Nanobody design against an ASCH domain-containing protein from Geodermatophilus

Target sequence: MHRRYGLRTVALSGVDATGRRQTDHVLEGRKTAVVRPLLNPDGSTDPVERPGELLLAVDHAGRSVAVLRVETAGIAALDGLEEALRRADDPDADGHTAWAQTRRQEWSAAGHPVDGTAPVVWVRFQVIGRDDPETDGEP

Starting nanobody, numbered sequentially along the chain: QVQLVESGGGLVQAEGSLRLSCLVSGDVDDLYGAGWYRQAPGKQREFVARIFLIDDTKYADSVRGRFTISKDNSKKTLYLQMGSLQPEDTAVYYCRLNLSISYWGQGTQVTVSS

Predicted complex (target, then binder):
């Protein structure tokens, strides 16, 4: 479990199929959920995010870009994830199969291959602070 | 509903100091993403300073070393301490709170005479 400023971090280093970054979707209010494997690569688990917990979104360059407040969280099999949660995680994915393949590919590239039966943690959140000066160019 | 009200502006001699305040009211937990902008007559609004989290600060090059941004979460107040003021700092200063959407104050005038 990685922390920064005492907050659990959420790494948003990937892009969708259109080349748009996950951090952009969060900052635009389009991405309101994250999904992670339950098991870490070493076989350990981190506690499931709790309602009211604050998370720190970190982009591909390691920058802290947003503070998120957990609304709800739970565990499901990757292939069994509710469609509403899948869409909250990636609004641009073309169906569950494409979405799951993108997540598995991202996790595999980070050294954590999983299959469709793997348990995942899903987290719904609200953005309660943003740090995106590139989108603030015109006040 | 969230509202921001700036205060502390005024007329000051060059090399002088001012402290701006921005009081945030409404349904807001803490001031995680907040900043100051300014607009001089005939110019576009420009970035001055922002604070993210507790001590993650960033400044425009033109004010670095002279201005200090800070906040007090218990008072829901954002501050801008301005030192070594120059006539070029004359502008309307706006605070911004950057939640899921951005909120802006109405502005406070700072005028620096030579």
């Amino acid at each position: 479990m990685h922390r920064r400023y005492g907050l659990r971090t959420v790494a948003l280093s990937g892009v969708d199929a259109t080349g748009r970054r996950q951090t952009d979707h969060v900052l635009e209010g389009r991405k309101t959920a994250v999904v992670r494997p339950l098991l870490n690569p070493d076989g350990s688990t981190d506690p499931v995010e709790r309602p009211g917990e604050l998370l720190l979104a970190v982009d591909h360059a390691g920058r802290s870009v947003a503070v998120l407040r957990v609304e709800t969280a739970g565990i499901a099999a990757l292939d069994g994830l509710e469609e509403a949660l899948r869409r909250a995680d990636d609004p641009d994915a073309d169906g569950h199969t494409a979405w799951a393949q993108t997540r598995r590919q991202e996790w595999s590239a980070a050294g954590h291959p999983v299959d469709g039966t793997a348990p995942v943690v899903w987290v719904r959140f609200q953005v309660i602070g943003r740090d995106d000066p590139e989108t603030d160019g015109e006040p | 509903q969230v509202q921001l009200v700036e205060s502390g502006g005024g007329l000051v001699q060059a090399e002088g100091s001012l402290r701006l305040s921005c009081l945030v009211s409404g349904d807001v937990d803490d001031l995680y993403g907040a900043g100051w902008y300014r607009q001089a007559p005939g110019k576009q609004r420009e970035f001055v300073a922002r604070i993210f989290l507790i001590d993650d600060t960033k400044y425009a090059d033109s004010v670095r070393g002279r201005f200090t941004i800070s906040k007090d979460n218990s008072k829901k107040t954002l501050y801008l301490q301005m030192g070594s003021l120059q006539p070029e700092d004359t502008a309307v200063y706006y605070c911004r709170l950057n939640l899921s959407i951005s909120y802006w104050g109405q502005g406070t005038q700072v005028t620096v005479s030579s």

Every structure and binding outcome here was computed, and nothing was measured.

1. The first candidate, p.Tyr32Lys + p.Asp55Asn, was predicted to impair binding severely relative to the starting design, and no reliable complex emerged. The binder's Tyr32, in CDR1, had rested against target Leu54, Val67 and Ile128, while Asp55, in CDR2, only grazed target Tyr5. Putting a charged amine on that hydrophobic patch was the likelier problem, although the two changes were not separated.

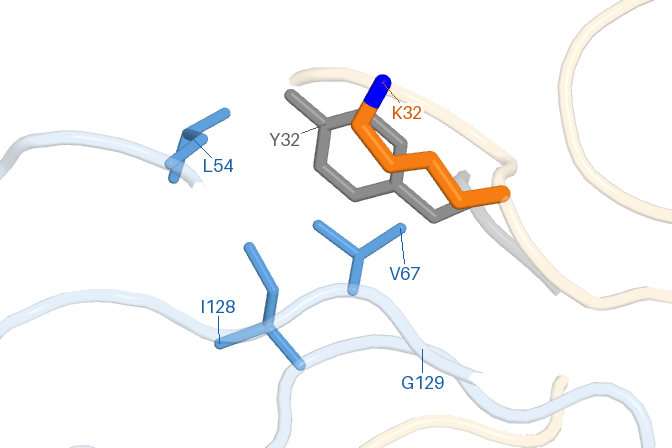
The p.Tyr32Lys change beside target Leu54, Val67, Ile128 and Gly129, with the old side chain in gray, the new one in orange and target residues in blue. Each close-up shows one of several predicted models, with close polar atoms joined by dashes; only those that persist from model to model count as bonds in the text.

2. With p.Asp30Tyr + p.Asp55Thr, predicted affinity increased. Neither new side chain held a steady contact with the target. Elsewhere, the binder's framework residues Tyr37 and Phe47 settled against the target loop at Asp132, Glu134 and Thr135, while binder Tyr32 lost target Leu54 and binder Phe52 lost target Val67. Shedding two negative charges may have eased the approach to that acidic loop, but neither change could be credited alone. This candidate became the incumbent.

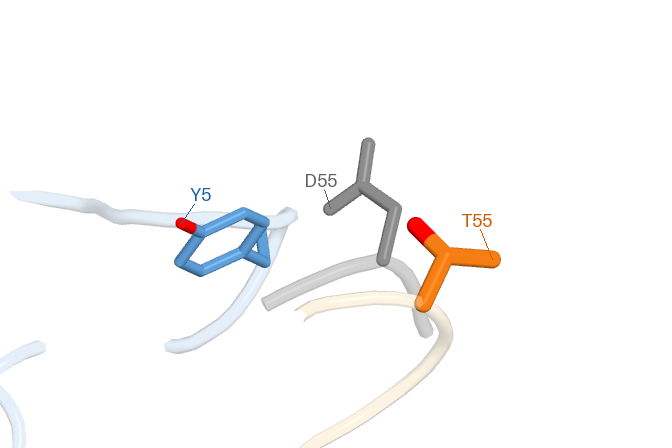
The p.Asp55Thr change, with target Tyr5.

3. The calculation strongly favored p.Ile54Asp, in CDR2. Neither residue made steady contact with the target, but the pose shifted. The binder gained packing from Tyr32, Arg50 and Phe52 to target Gly129, Asp131 and Leu56, respectively. Its Arg96 moved away from the like-charged target Arg130, at the cost of some CDR3 hydrogen bonds to that arginine. Aspartate may have suited the shape or exposure of the CDR2 loop better, an indirect effect that the contacts could not confirm. The change was carried forward.

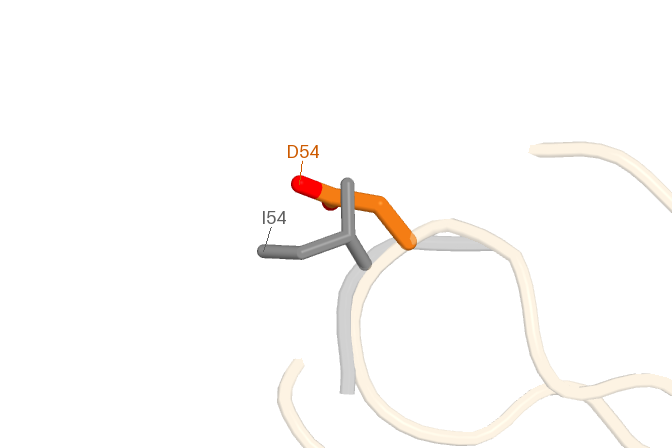
The p.Ile54Asp change, with no target residue near enough to be drawn.

4. Predicted affinity decreased sharply with p.Tyr32Met. The binder's tyrosine had covered target Val67, Ile128 and Gly129, and with methionine the complex could not be modelled with confidence. Hydrophobicity alone was apparently insufficient, perhaps because a flexible chain could not replace a broad, rigid ring against these strands.

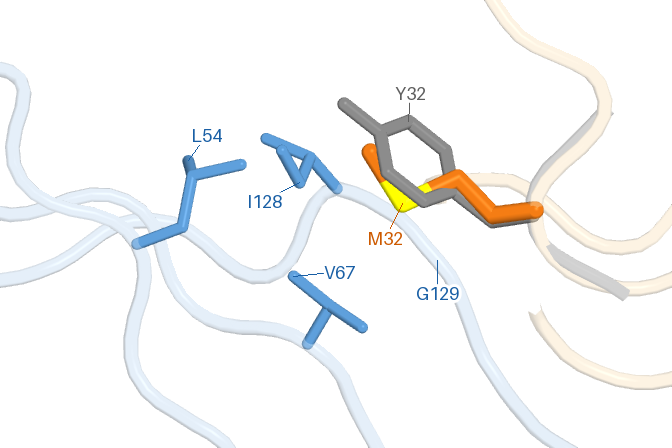
The p.Tyr32Met change, with target Leu54, Val67, Ile128 and Gly129.

5. The pair p.Asp54Pro + p.Thr55Asp was disfavored by the calculation. The binder's Pro54 gained packing against target Tyr5, while position 55 gave up its faint touch on that ring. Binder Leu53 lost target Val67, Phe47 lost target Glu134, and Asn98 lost its hydrogen bond to target Asp132. Proline may have constrained CDR2 awkwardly, or the negative charge may have sat less well one position along.

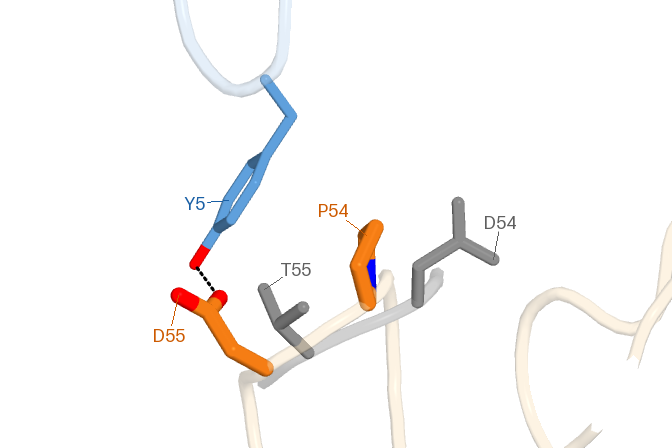
The p.Asp54Pro + p.Thr55Asp changes, with target Tyr5.

6. In CDR3, p.Ser100Ile was predicted to impair binding greatly. Isoleucine kept the backbone hydrogen bond to target Arg130 and added packing against target Leu27, Glu28, Gly29 and Val127. However, the binder's Tyr32, Arg50 and Phe47 lost their packing on target Gly129, Asp131 and Glu134. The branched side chain seemed to win a new patch at the expense of the established fit.

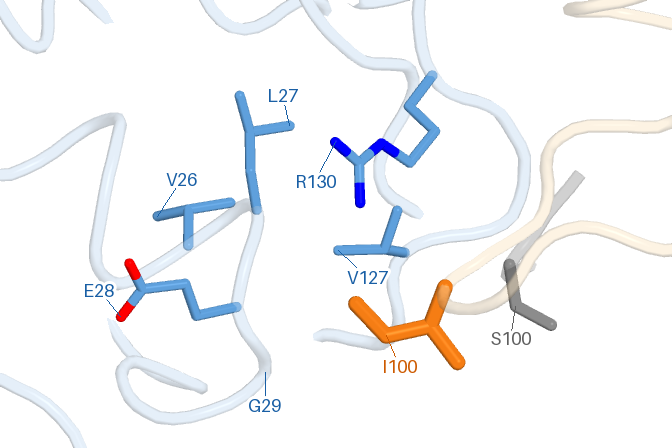
The p.Ser100Ile change, with target Leu27, Glu28, Gly29, Val127 and Arg130.

7. A large decrease in predicted affinity followed p.Phe52Leu. The binder's CDR2 phenylalanine had spanned target Leu56, Ser64, Ala66, Val67, Arg130 and Asp131. Leucine retained much of this and added Val65, but no longer reached Leu56 or Asp131, and binder Tyr32 slipped off target Val67 and Gly129. The site appeared to need the width of the aromatic ring, which may also have helped seat neighboring residues.

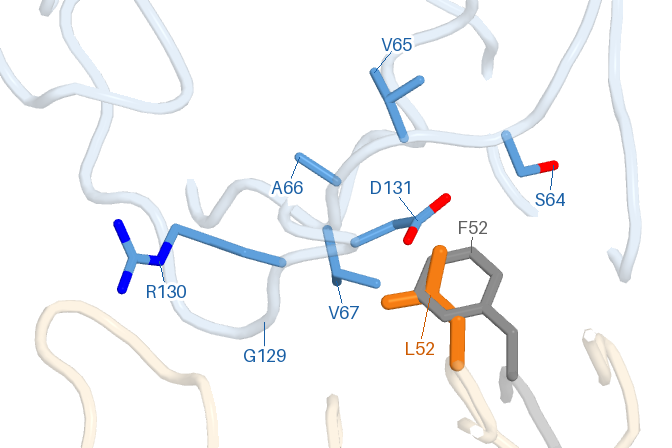
The p.Phe52Leu change, with target Ser64, Val65, Ala66, Val67, Arg130 and Asp131.

8. The candidate p.Leu53Met + p.Ser100Val was predicted to impair binding. The binder's Leu53 had touched target Tyr5, Leu56 and Val67, whereas methionine kept only Tyr5. Binder Val100 packed against target Val127 but lacked the backbone hydrogen bond to target Arg130, and the pose moved. Either change could have been responsible, though the result agreed with candidate 6 in arguing against a branched hydrophobic residue at position 100.

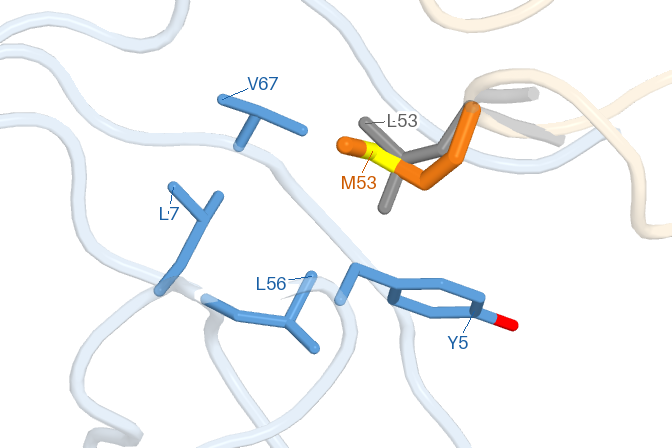
The p.Leu53Met change, with target Tyr5, Leu7, Leu56 and Val67.

9. The calculation strongly disfavored p.Gly33Ala + p.Ile101Arg. The binder's Gly33, in CDR1, had only brushed target Arg130, and the added methyl group pressed against both Gly129 and Arg130. Binder Arg101, in CDR3, made just a marginal contact with target Arg130. Meanwhile, binder Tyr32 lost target Gly129, and Tyr37 lost its hold on target Asp132. Crowding at position 33 was one plausible cause, and extra positive charge near the target arginine was another.

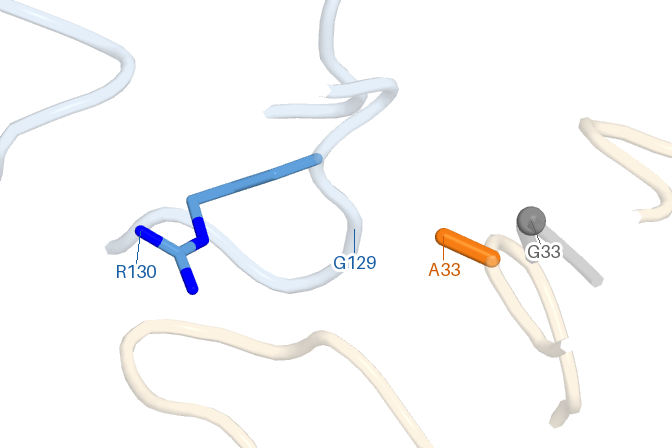
The p.Gly33Ala change, with target Gly129 and Arg130.

10. With p.Phe52His + p.Asn98Arg, predicted affinity decreased steeply, and the binder found no dependable placement. Histidine put a smaller, more polar ring into the broad site filled by binder Phe52. In CDR3, Asn98 had paired backbone to backbone with target Arg130 and hydrogen-bonded to target Asp132, so an arginine there risked repulsion from Arg130. Both changes were chemically suspect, and their effects could not be told apart.

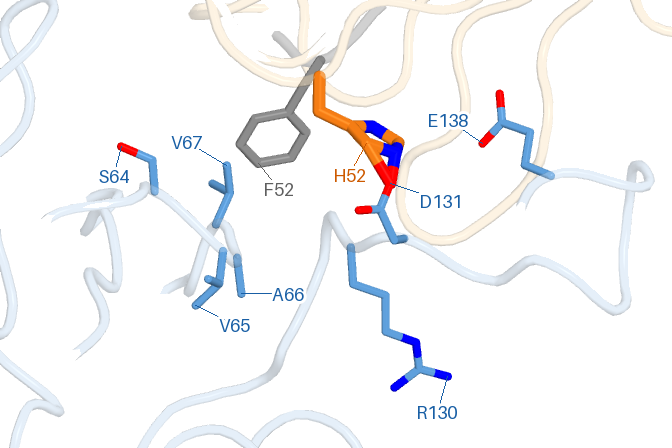
The p.Phe52His change, with target Ser64, Val65, Ala66, Val67, Arg130 and Asp131.

11. The single change p.Leu99Phe was predicted to impair binding substantially. The binder's CDR3 leucine had only skimmed target Ile128, Gly129 and Arg130. Phenylalanine packed against Ile128 and made a backbone hydrogen bond to Arg130, but the binder's Tyr32, Arg50 and Phe47 lost the same contacts as in candidate 6. Added hydrophobic bulk in CDR3 again seemed to unseat the rest of the interface.

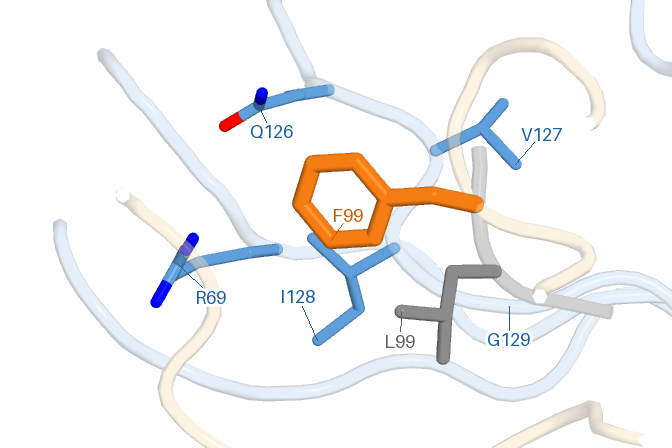
The p.Leu99Phe change, with target Arg69, Gln126, Val127, Ile128 and Gly129.

12. The change p.Tyr32Phe was heavily disfavored by the calculation. The binder's ring still lay against target Val67, Ile128 and Gly129, yet its Tyr37 and Phe47 lost target Glu134, and its Arg96 lost target Pro133. The local contacts did not explain so large a penalty. Together with the lysine and methionine results, it suggested that position 32 needed the whole tyrosine, hydroxyl included.

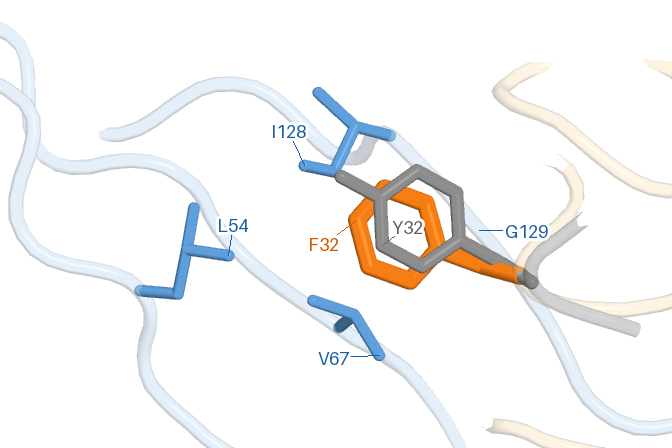
The p.Tyr32Phe change, with target Leu54, Val67, Ile128 and Gly129.

13. Predicted affinity decreased markedly for p.Phe52Glu + p.Thr55Ser. Glutamate surrendered all the packing of binder Phe52 and placed a negative charge near target Asp131, while binder Ser55 lost only a glancing contact with target Tyr5. The pose shifted, and binder Tyr37 came away from target Asp132 and Glu134. Position 52 was probably the main cause, given that even leucine had been poorly tolerated there.

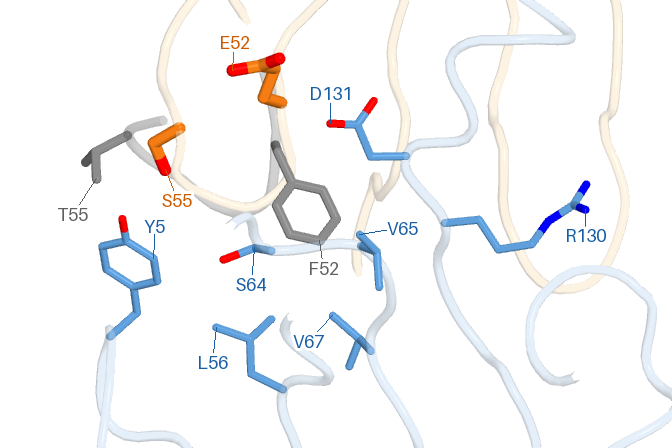
The p.Phe52Glu + p.Thr55Ser changes, with target Tyr5, Leu56, Val67, Arg130 and Asp131.

14. The CDR3 pair p.Asn98Glu + p.Leu99Gln was predicted to improve binding. The binder's Glu98 kept the backbone pairing with target Arg130, added a salt bridge to it and packed against target Pro133. In exchange, the hydrogen bond to target Asp132 gave way to a close approach of like charges. Binder Gln99 made a backbone hydrogen bond to Arg130, and binder Ser102 also hydrogen-bonded to it. Surrounding this arginine with acidic and polar partners plausibly outweighed the repulsion, and the candidate became the incumbent with both changes.

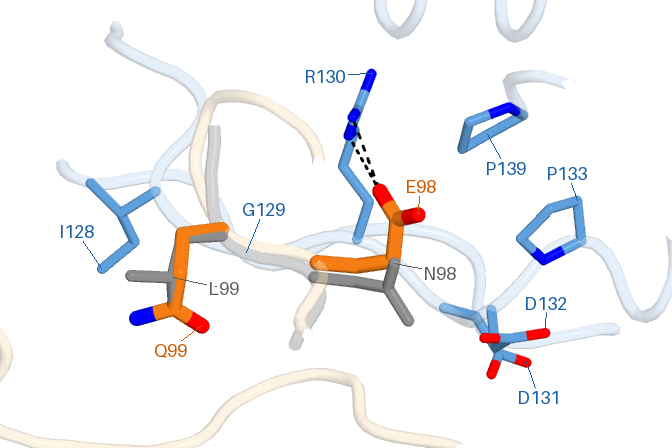
The p.Asn98Glu + p.Leu99Gln changes, with target Ile128, Gly129, Arg130, Asp132 and Pro133.

15. The combination p.Asp29Pro + p.Gln99Leu was predicted to impair binding considerably. The binder's Asp29, in CDR1, had no steady contact in the incumbent, and proline merely grazed target Arg69. Binder Leu99 preserved the backbone hydrogen bond to target Arg130, but the pose shifted, and binder Tyr37 lost its hydrogen bonds to the backbone of target Glu134 and Thr135. This candidate alone could not distinguish a stiffer CDR1 from the loss of glutamine as the cause.

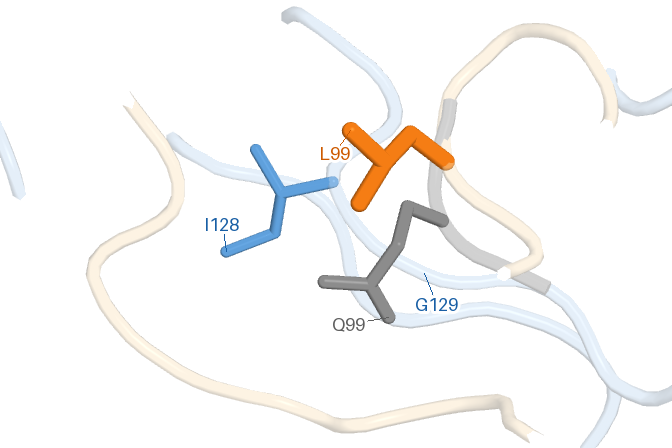
The p.Gln99Leu change, with target Ile128 and Gly129.

16. On its own, p.Gln99Leu produced a large decrease in predicted affinity. The backbone hydrogen bond to target Arg130 survived, and binder Asp29 gained a salt bridge to target Arg69, but binder Tyr37 again lost its bonds to target Glu134 and Thr135. Glutamine therefore mattered in the presence of binder Glu98, and the salt bridge from Glu98 could not be given sole credit for candidate 14. A polar side chain may have positioned CDR3 better than leucine, though its direct contacts did not show how.

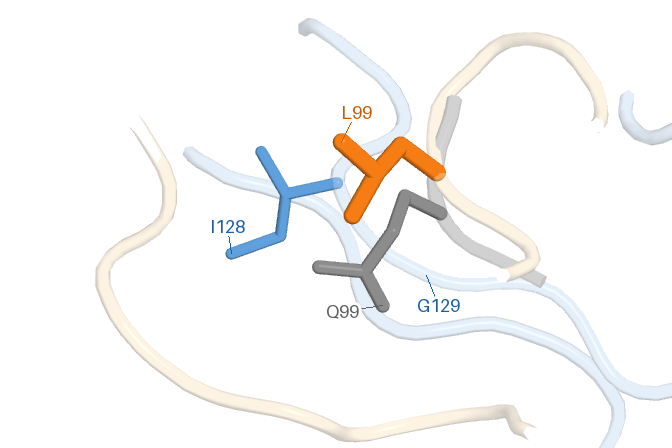
The p.Gln99Leu change, with target Ile128 and Gly129.

17. With p.Leu53Ile + p.Ile101Arg, predicted affinity was essentially unchanged, and the incumbent stayed. The binder's Ile53 reproduced leucine's packing against target Tyr5 and Val67, and position 101 remained at the fringe of target Arg130. Both changes appeared tolerable, unless their effects cancelled. That pointed toward p.Gly33Ala as the problem in candidate 9, although the background had since changed.

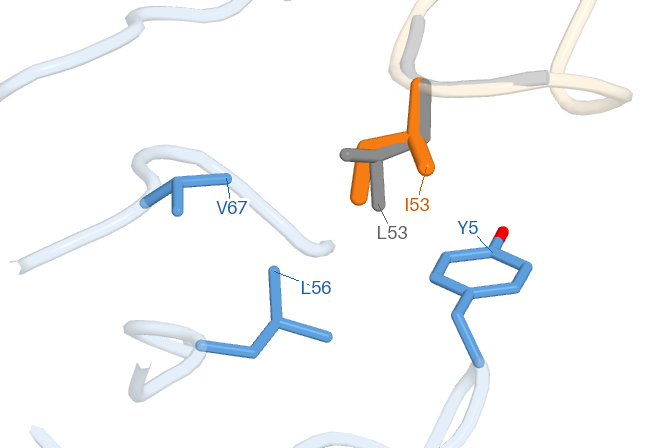
The p.Leu53Ile change, with target Tyr5, Leu56 and Val67.

18. The calculation disfavored p.Asp56Leu, in CDR2. The binder's aspartate had hydrogen-bonded to target Tyr5 while lying near the like-charged target Asp131. Leucine removed that charge and packed against Tyr5, but could not form the hydrogen bond. The polar contact was apparently worth more than relief from the repulsion.

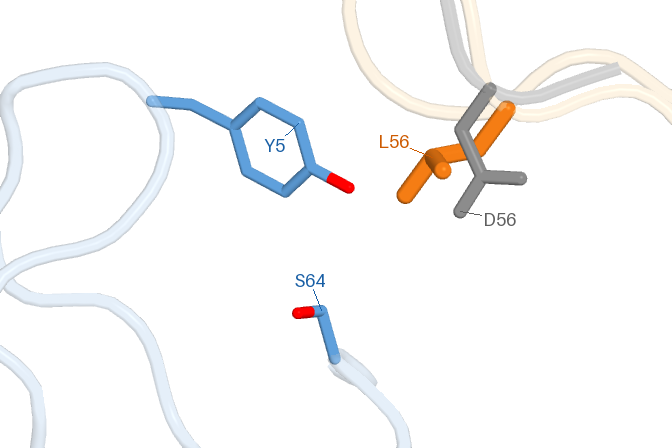
The p.Asp56Leu change, with target Tyr5 and Ser64.

The best design overall was candidate 14, carrying p.Asp30Tyr + p.Ile54Asp + p.Asp55Thr + p.Asn98Glu + p.Leu99Gln. It had a confidently modelled interface and was predicted to bind far better than the starting nanobody.

Final sequence: QVQLVESGGGLVQAEGSLRLSCLVSGDVDYLYGAGWYRQAPGKQREFVARIFLDTDTKYADSVRGRFTISKDNSKKTLYLQMGSLQPEDTAVYYCRLEQSISYWGQGTQVTVSS

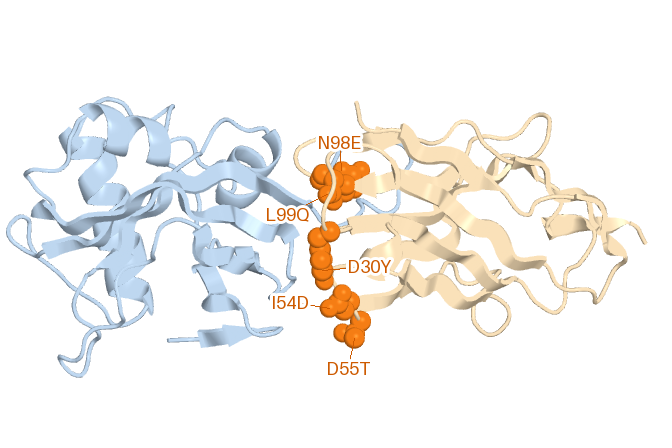
The whole final complex, with the target in pale blue, the binder in pale orange and the side chains that differ from the start as orange spheres.

Against the target's strands, the predictions favored two specific aromatic residues on the binder: Tyr32 over target Val67, Ile128 and Gly129, and Phe52 across target Leu56, Ser64, Ala66, Val67, Arg130 and Asp131. Beside them, binder position 53 suited leucine or isoleucine against target Tyr5 and Val67, and Asp56 supplied a hydrogen bond to Tyr5. Around target Arg130, the favored CDR3 was polar, with Glu98 providing backbone pairing and a salt bridge, supported by Gln99 and Ser102.

The target's acidic loop, from Asp131 to Asp136, was met by the binder's Arg45, Arg50 and Lys58 through salt bridges, and by Tyr37, Phe47 and Arg96 through packing or hydrogen bonds. These positions were never varied, but loss of contact with this loop repeatedly accompanied lower predicted affinity. Away from direct contact, the predictions favored binder Asp54, and Tyr30 together with Thr55.

The predictions argued against replacing binder Tyr32 or Phe52, even conservatively, against hydrophobic bulk at positions 99 and 100, and against trading Asp56 for leucine. More tentatively, they discouraged enlarging Gly33 or putting a positive charge at position 98. Overall, they favored a binder that held the strands and the acidic loop together over one that gained local packing and loosened either.